Scientist: What is the target?

Colleague: The bacterial growth inhibitor PemK. The site combines loops around a stretch of strands with a largely nonpolar helix near the C-terminus.

Scientist: Here is the target sequence: MNRGQLLIAVLSGDFGKPRPAVLVQSSALFDAESLLICPMTSEVETASRFRPLIHPTALNGLQEPSVIMTEKVTAVPRRRCRERIGELTPEQIEDLDTALMFVLGLD

And the starting binder, a 78-residue minibinder: DIVDEVLAALNRPLSREEYYRYARRLRERAEAVAAQGGDRERRELLILAALLLYFDYNENNGDEEALEEAREILRALA

Backbone model:
């Protein structure tokens, strides 16, 4: 799995609903236990410098405009991550990284 | 591999010392790959190092030095 891939994840504390998530970092080894992900939401009115808006593309597999909730970046067990649905374009990966830098750079 | 070690370790909350140690090892690896022309890998390693310091800040009583070090790492990517 590579950075910028989208997959379905089930996160606790979010009513257990499956939702798209962006892979920030994964292990090359199959038996690695955790993935770093940012969940996504279709509540696009919450877009901000921390939450880049991602439009559907043929490559990314999204069905509707969505935002990456970068401020909710977290490690999750691999077992909470389900099927891969696509991947971000290089430009959308740059948007992700810019948003991560904003999140990490705030007081 | 350091990334694999970090991801395996993140199955539990880490101490401040553990976060700083992993962040330092990631930064050292980033320098090594940059010397061999791995600019994208360097960037990814530095983002991960900054994320670990951000996790330390959030989990271990808000040490401002961790957040400032994370910002320093990110400035190197600008």
């Amino acid at each position: 799995m590579n950075r910028g891939q989208l997959l379905i994840a089930v996160l606790s504390g979010d009513f257990g609903k499956p939702r798209p998530a962006v892979l920030v970092q994964s292990s090359a080894l199959f038996d690695a236990e955790s993935l770093l992900i940012c969940p996504m939401t279709s509540e696009v009115e919450t877009a901000s410098r921390f939450r880049p808006l991602i439009h559907p593309t043929a490559l990314n597999g999204l069905q509707e405009p969505s935002v990456i909730m970068t401020e909710k970046v977290t490690a999750v067990p691999r077992r909470r991550c389900r099927e891969r649905i696509g991947e971000l374009t290089p430009e959308q990966i740059e948007d992700l990284d810019t948003a991560l830098m904003f999140v990490l750079g705030l007081d | 591999d350091i990334v694999d070690e970090v991801l395996a370790a993140l199955n539990r909350p880490l101490s401040r010392e553990e976060y700083y140690r992993y962040a330092r090892r990631l930064r050292e690896r980033a320098e090594a790959v940059a010397a061999q022309g791995g600019d994208r890998e360097r960037r990814e390693l530095l983002i991960l190092a900054a994320l670990l310091l951000y996790f330390d800040y959030n989990e271990n009583n808000g040490d401002e030095e961790a957040l400032e070090e994370a910002r320093e790492i990110l400035r190197a990517l600008a």

What are we judging by?

Colleague: All structures and outcomes are computed predictions, not measurements. Each candidate is compared with the parent sequence, the best design so far.

Scientist: Binder A8 only grazes target E33. Does A8→D make this a better binder?

Colleague: Yes, it's predicted to, and it becomes the parent sequence. D8 hydrogen-bonds to the E33 backbone, and binder N11 gains a bond to target S34. These probably outweigh having two negative charges close together.

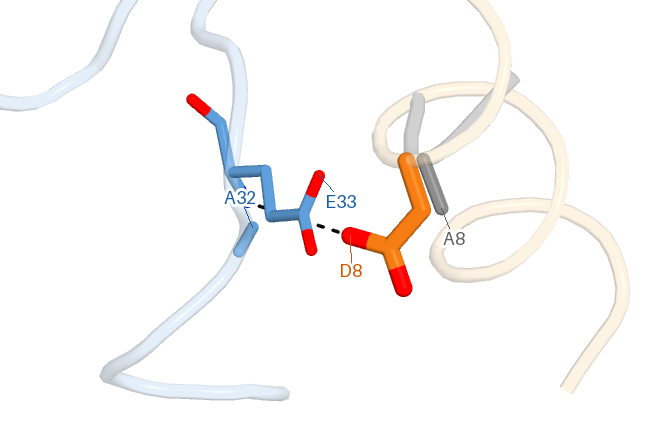
A8→D near target A32 and E33, with the old side chain gray, the new one orange and target residues blue. Throughout, dashed lines are the polar contacts of just the one model drawn; the discussion ignores those that don't recur across predictions.

Scientist: In binder helix 3, I47 brushes target R3, D97 and L100, while L48 rests on target Q25. Would you expect I47→L + L48→M to loosen the hold?

Colleague: No, the predicted hold tightens, and both carry forward. L47 remains lightly engaged, while M48 reaches target L36. Flexible methionine may suit that nonpolar surface, though neither mutation is tested alone.

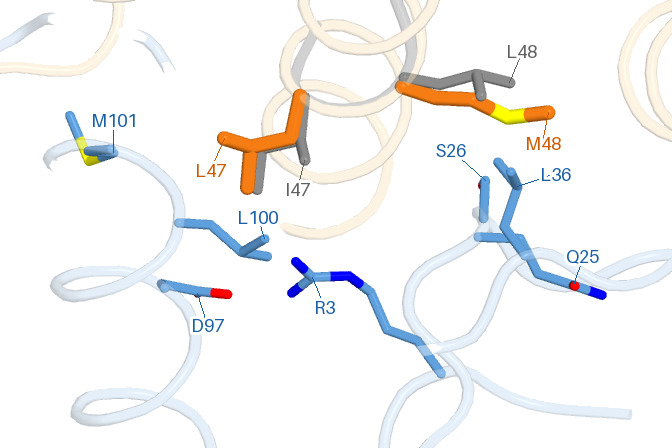
I47→L + L48→M with target R3, Q25, L36 and D97.

Scientist: Binder D4 bonds to the backbone of target L29 and F30. Binder L7 lies against target Q25, A32 and L36 and bonds to S34. Is binding worse or better with D4→N + L7→W?

Colleague: Far worse in the prediction, with no reliable bound arrangement. Tryptophan may be too bulky there, but the asparagine could contribute.

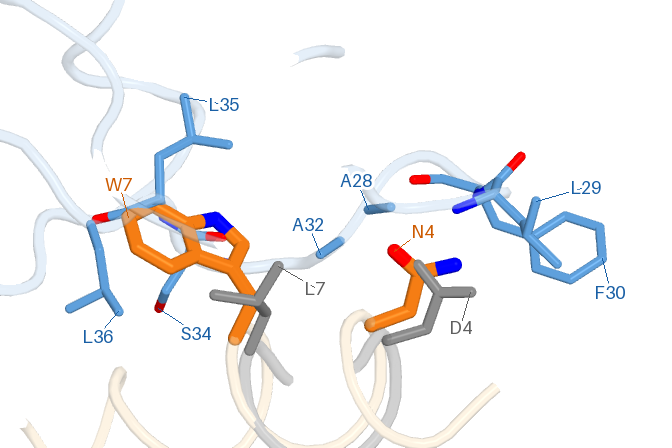
D4→N + L7→W overlaid on the earlier pose, near target L29, F30, S34 and L36.

Scientist: Binder D1 touches target L29, E44 meets target R3 and S26, and L77 skims target M101. Does D1→N + E44→Q + L77→R improve the binder?

Colleague: No, it's predicted to be much worse, and can't be placed with confidence. Losing an acid beside R3 or putting a charge beside methionine could each hurt.

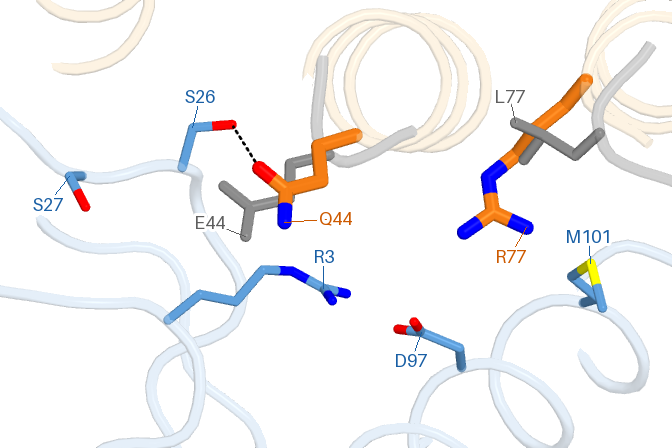
E44→Q and L77→R with target R3, S26 and M101.

Scientist: Binder V3 sits on target S26 and A28, Y54 on target V103 and L104, and F55 on target L36, V73 and T74. Would V3→E + Y54→W + F55→Y weaken the hold?

Colleague: Yes, the modelled hold loosens sharply, leaving no dependable pose. Added charge, bulk or polarity might each disturb these mostly nonpolar contacts.

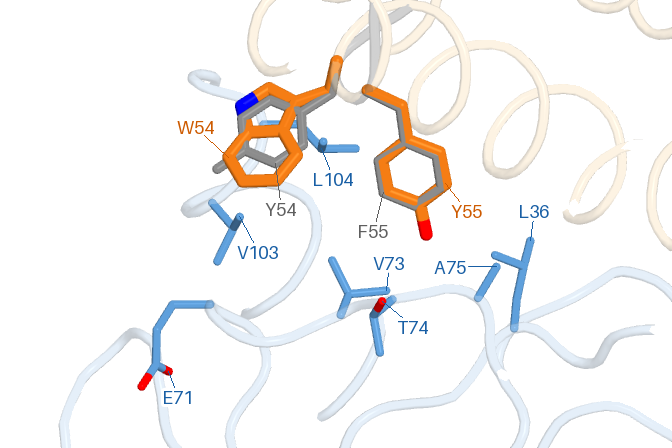
Y54→W and F55→Y overlaid on the earlier pose, near target L36, V73, V103 and L104.

Scientist: Binder L45, like V3, contacts target S26. Is binding worse or better with V3→M + L45→V?

Colleague: Much worse, as computed, and the docking is uncertain. Lengthening one side chain while shortening the other may spoil the fit around S26.

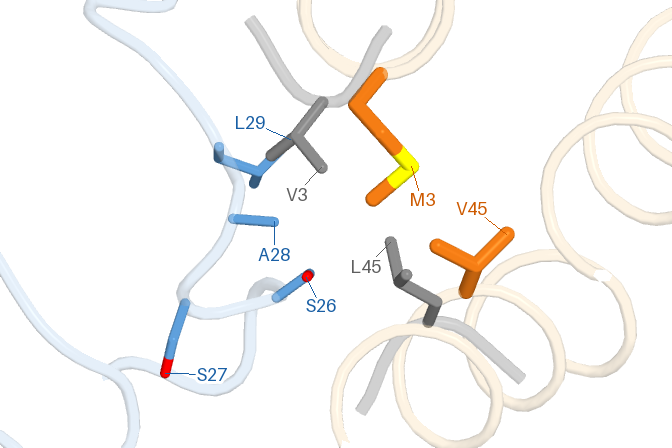
V3→M + L45→V beside target S26 through L29.

Scientist: Does V3→A alone, trimming the side chain on target S26 and A28, make a better binder?

Colleague: No, a far worse one by prediction. A3 contacts target L29 instead, and binder D4 loses its bonds to the L29 and F30 backbone. Despite new contacts elsewhere, valine's shape seems important for seating helix 1 on this loop.

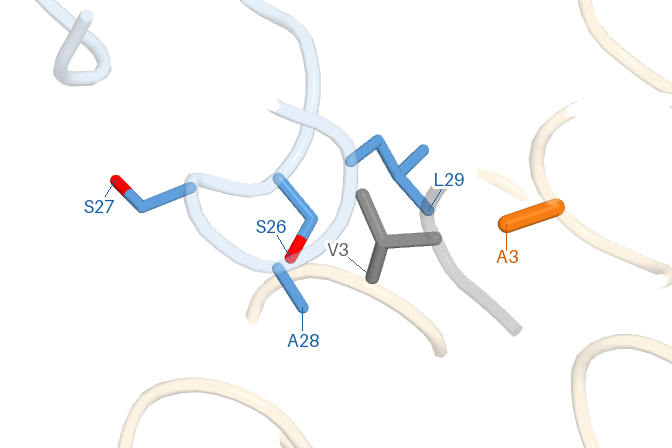
V3→A beside target S26, A28 and L29.

Scientist: Binder L10 covers target L36 and A75, and L47 lightly meets target R3, D97 and M101. Would you expect L10→I + L47→A to loosen the hold?

Colleague: Yes, greatly, and the prediction settles on no trustworthy pose. Isoleucine branches closer to the backbone and alanine leaves space, so either might upset the packing.

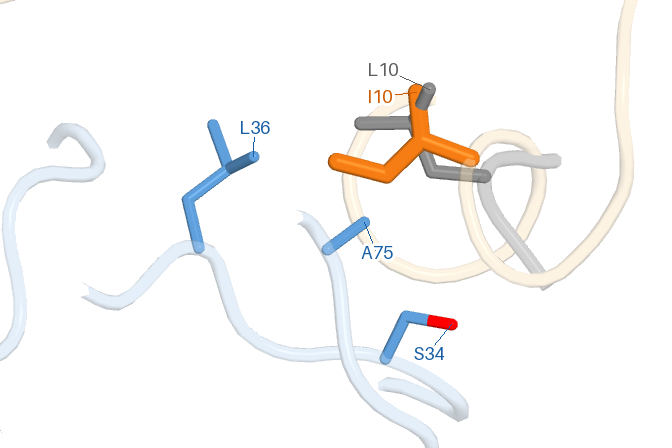
L10→I overlaid on the earlier pose, near target S34, L36 and A75.

Scientist: Binder E44 adjoins target R3 and S26, with Y54 and F55 on the patch around target L36 and L104. How does binding fare with E44→Y + Y54→F + F55→L?

Colleague: It's predicted to be far worse, with no clear placement. An acid, a hydroxyl and a ring disappear together, so I can't single out a cause.

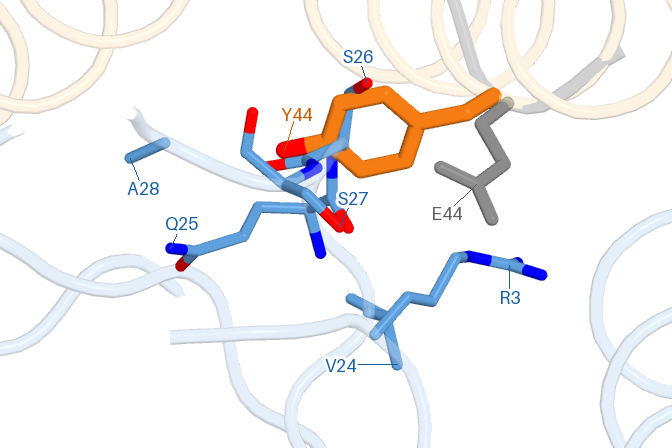
E44→Y overlaid on the earlier pose, near target R3, S26 and S27.

Scientist: Does F55→I alone, replacing the ring on target L36, V73 and T74, make a better binder?

Colleague: No, a much worse one in the model, lacking a convincing pose. In this parent sequence, the smaller side chain may leave the patch poorly filled.

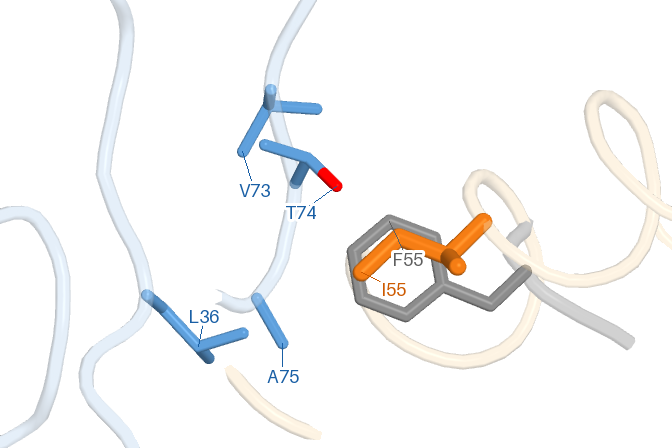
F55→I with target L36, V73, T74 and A75.

Scientist: Binder A50 grazes target L104, and L77 grazes target M101. Would A50→T + L77→F loosen the hold?

Colleague: Yes, the predicted loss is large. T50 still makes little contact and F77 presses on M101, but binder L7 loses its backbone-to-backbone bond with target S34. Extra bulk may shift the binder, though that link is uncertain.

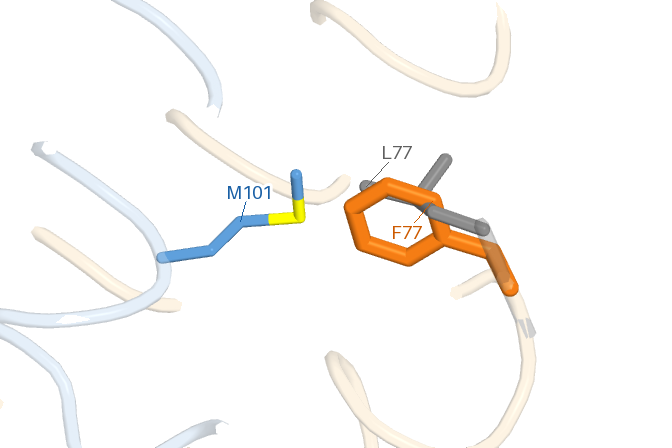
L77→F beside target M101.

Scientist: Binder D4 touches target F30 and bonds to the L29 and F30 backbone. Is binding worse or better with D4→Q?

Colleague: Better, by prediction, so this is the new parent sequence. Q4 stays on F30 and bonds to the backbone of target D31. Binder V3 also reaches F30, and binder E44 bonds to target S27. A longer, neutral side chain may suit this acidic loop.

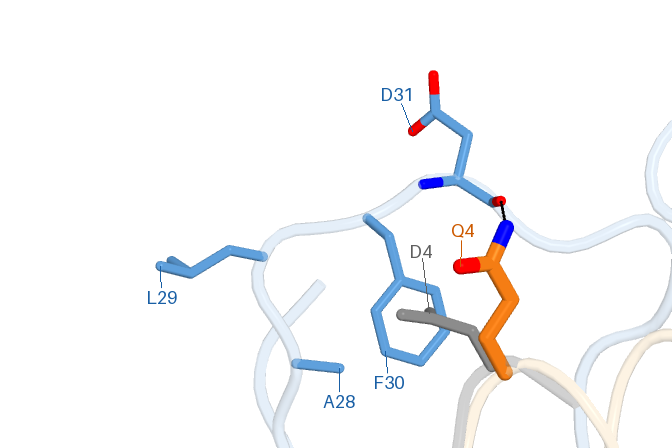
D4→Q with target L29, F30 and D31.

Scientist: Binder N11 bonds to target S34, F55 rests on target L36, V73 and T74, and D56 has no lasting target contact. Does N11→S + F55→I + D56→Y make a better binder?

Colleague: Yes, it's predicted to, and all three carry forward. S11 bonds to target E33 and S34, I55 sits on V73 and T74, and Y56 makes no lasting contact. Binder L51 gains target V24 and L100. Since F55→I alone fared badly, its effect apparently depends on its companions or on Q4.

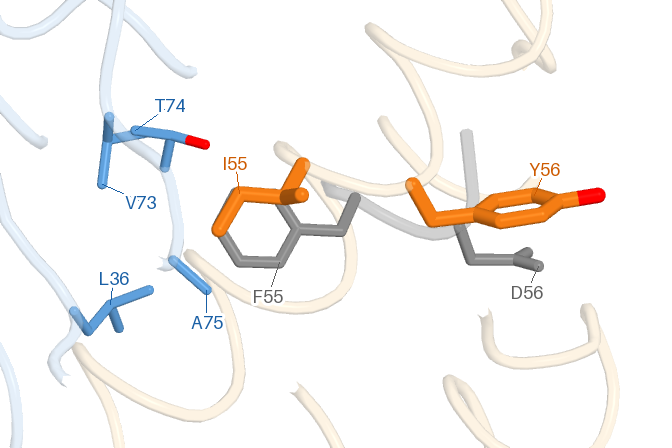
F55→I and D56→Y with target L36, V73 and T74.

Scientist: Binder V3 now touches target S26 and F30, and Y54 spans target E71, V73, V103 and L104. Would you expect V3→Q + Y54→L to loosen the hold?

Colleague: Yes, the computed hold is far weaker and the pose unresolved. Leucine may cover less than the ring does, and glutamine may fit the loop poorly.

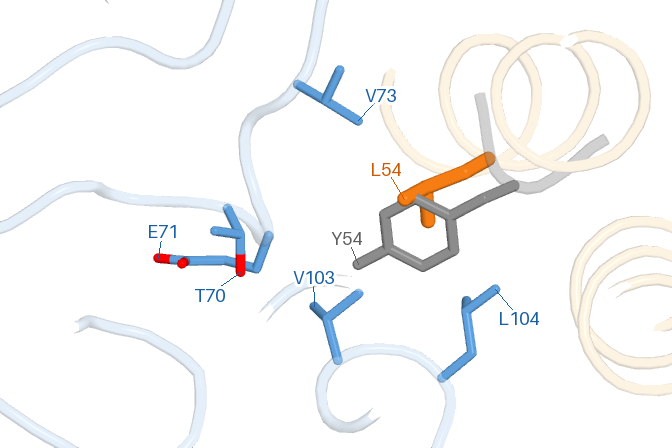
Y54→L with target E71, V73, V103 and L104.

Scientist: Binder L47 meets target D97, L51 lies on target V24, V73 and L100, and R75 brushes target L106. Is binding worse or better with L47→P + L51→G + R75→A?

Colleague: Far worse, as modelled, with no credible pose. Proline and glycine both tend to destabilize helices, and glycine also removes a central nonpolar side chain.

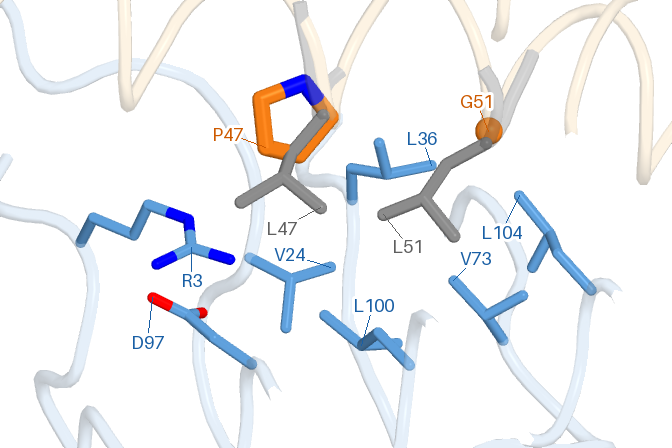
L47→P and L51→G overlaid on the earlier pose, near target V24, V73, D97 and L100.

Scientist: Neither binder A49 nor A78 steadily touches the target. Does A49→G + A78→V make a better binder?

Colleague: Yes, in the prediction, and it becomes the parent sequence. Neither new residue makes steady contact, and binder D8 loses its packing against target E33. The contacts don't explain the gain.

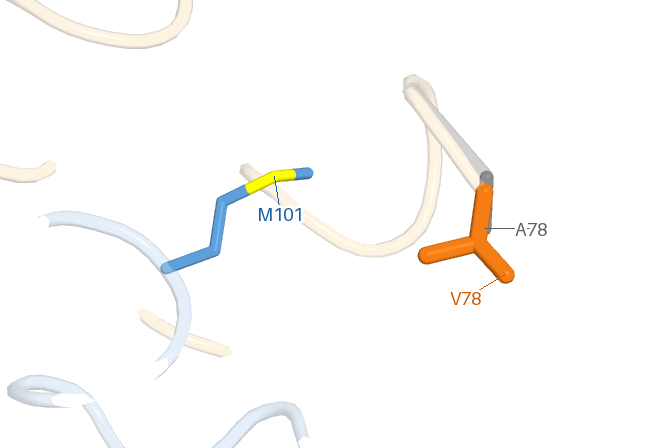
A78→V with target M101.

Scientist: Binder V3 contacts target S26 and F30, Y20 has no steady partner, and L67 skims target L104. Would V3→Q + Y20→F + L67→I loosen the hold?

Colleague: Yes, severely by prediction, with no secure placement. Every candidate replacing V3 has fared badly, so I suspect that mutation, although it isn't isolated here.

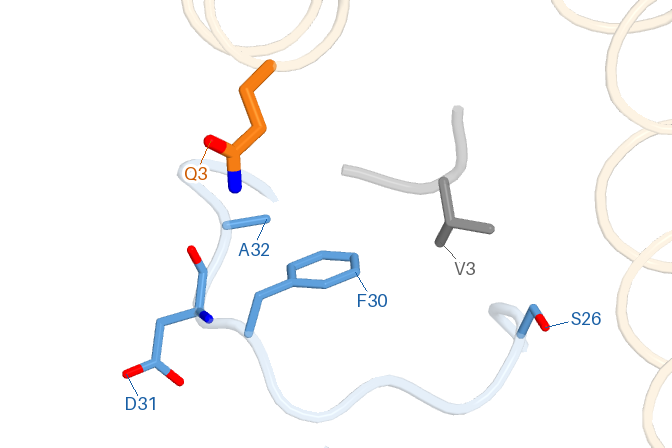
V3→Q overlaid on the earlier pose, near target S26 and F30.

Scientist: Binder R25, in helix 2, makes no steady target contact. Is binding worse or better with R25→M?

Colleague: Neither; predicted binding is about the same, so the parent sequence stays. Binder N58 gains a bond to the backbone of target E71, but M25 is away from the interface, which may explain the indifference.

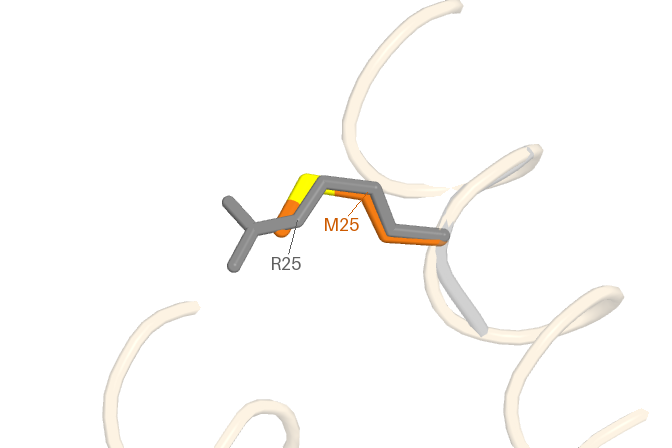
R25→M, with no target residue close enough to draw.

Scientist: Which design comes out best?

Colleague: The one carrying D4→Q + A8→D + N11→S + I47→L + L48→M + A49→G + F55→I + D56→Y + A78→V. It's predicted to bind far better than the start, with a confidently modelled interface.

Its sequence is: DIVQEVLDALSRPLSREEYYRYARRLRERAEAVAAQGGDRERRELLLMGALLLYIYYNENNGDEEALEEAREILRALV

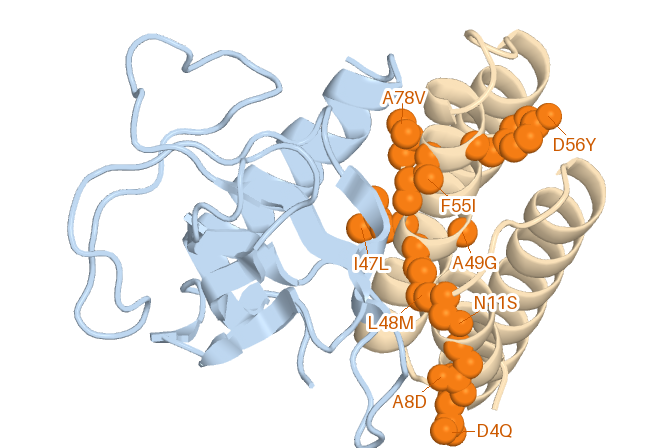
The final complex, with the target pale blue, the binder pale orange and side chains that differ from the start as orange spheres.

Scientist: So what does this target want from a binder?

Colleague: Along binder helix 1, the predictions favor compact valine at 3, glutamine at 4 and leucine at 7 around target F30. D8 and S11 supply hydrogen bonds at target E33 and S34, and L10 covers target A75.

In helix 3, they favor R43 pairing with target D97, and E44 beside target R3, bonding to S27. Nonpolar M48, L51 and I55, with aromatic Y54, cover the patch of target V24, L36, V73, L100, V103 and L104. Binder L74 and L77 add leucine contacts on target M101.

They argue against replacing V3, or shrinking position 55 without supporting mutations. More tentatively, since these come from combined mutations, avoid bulky rings at 7 and 77, replacing E44 or Y54, and helix breakers at 47 and 51.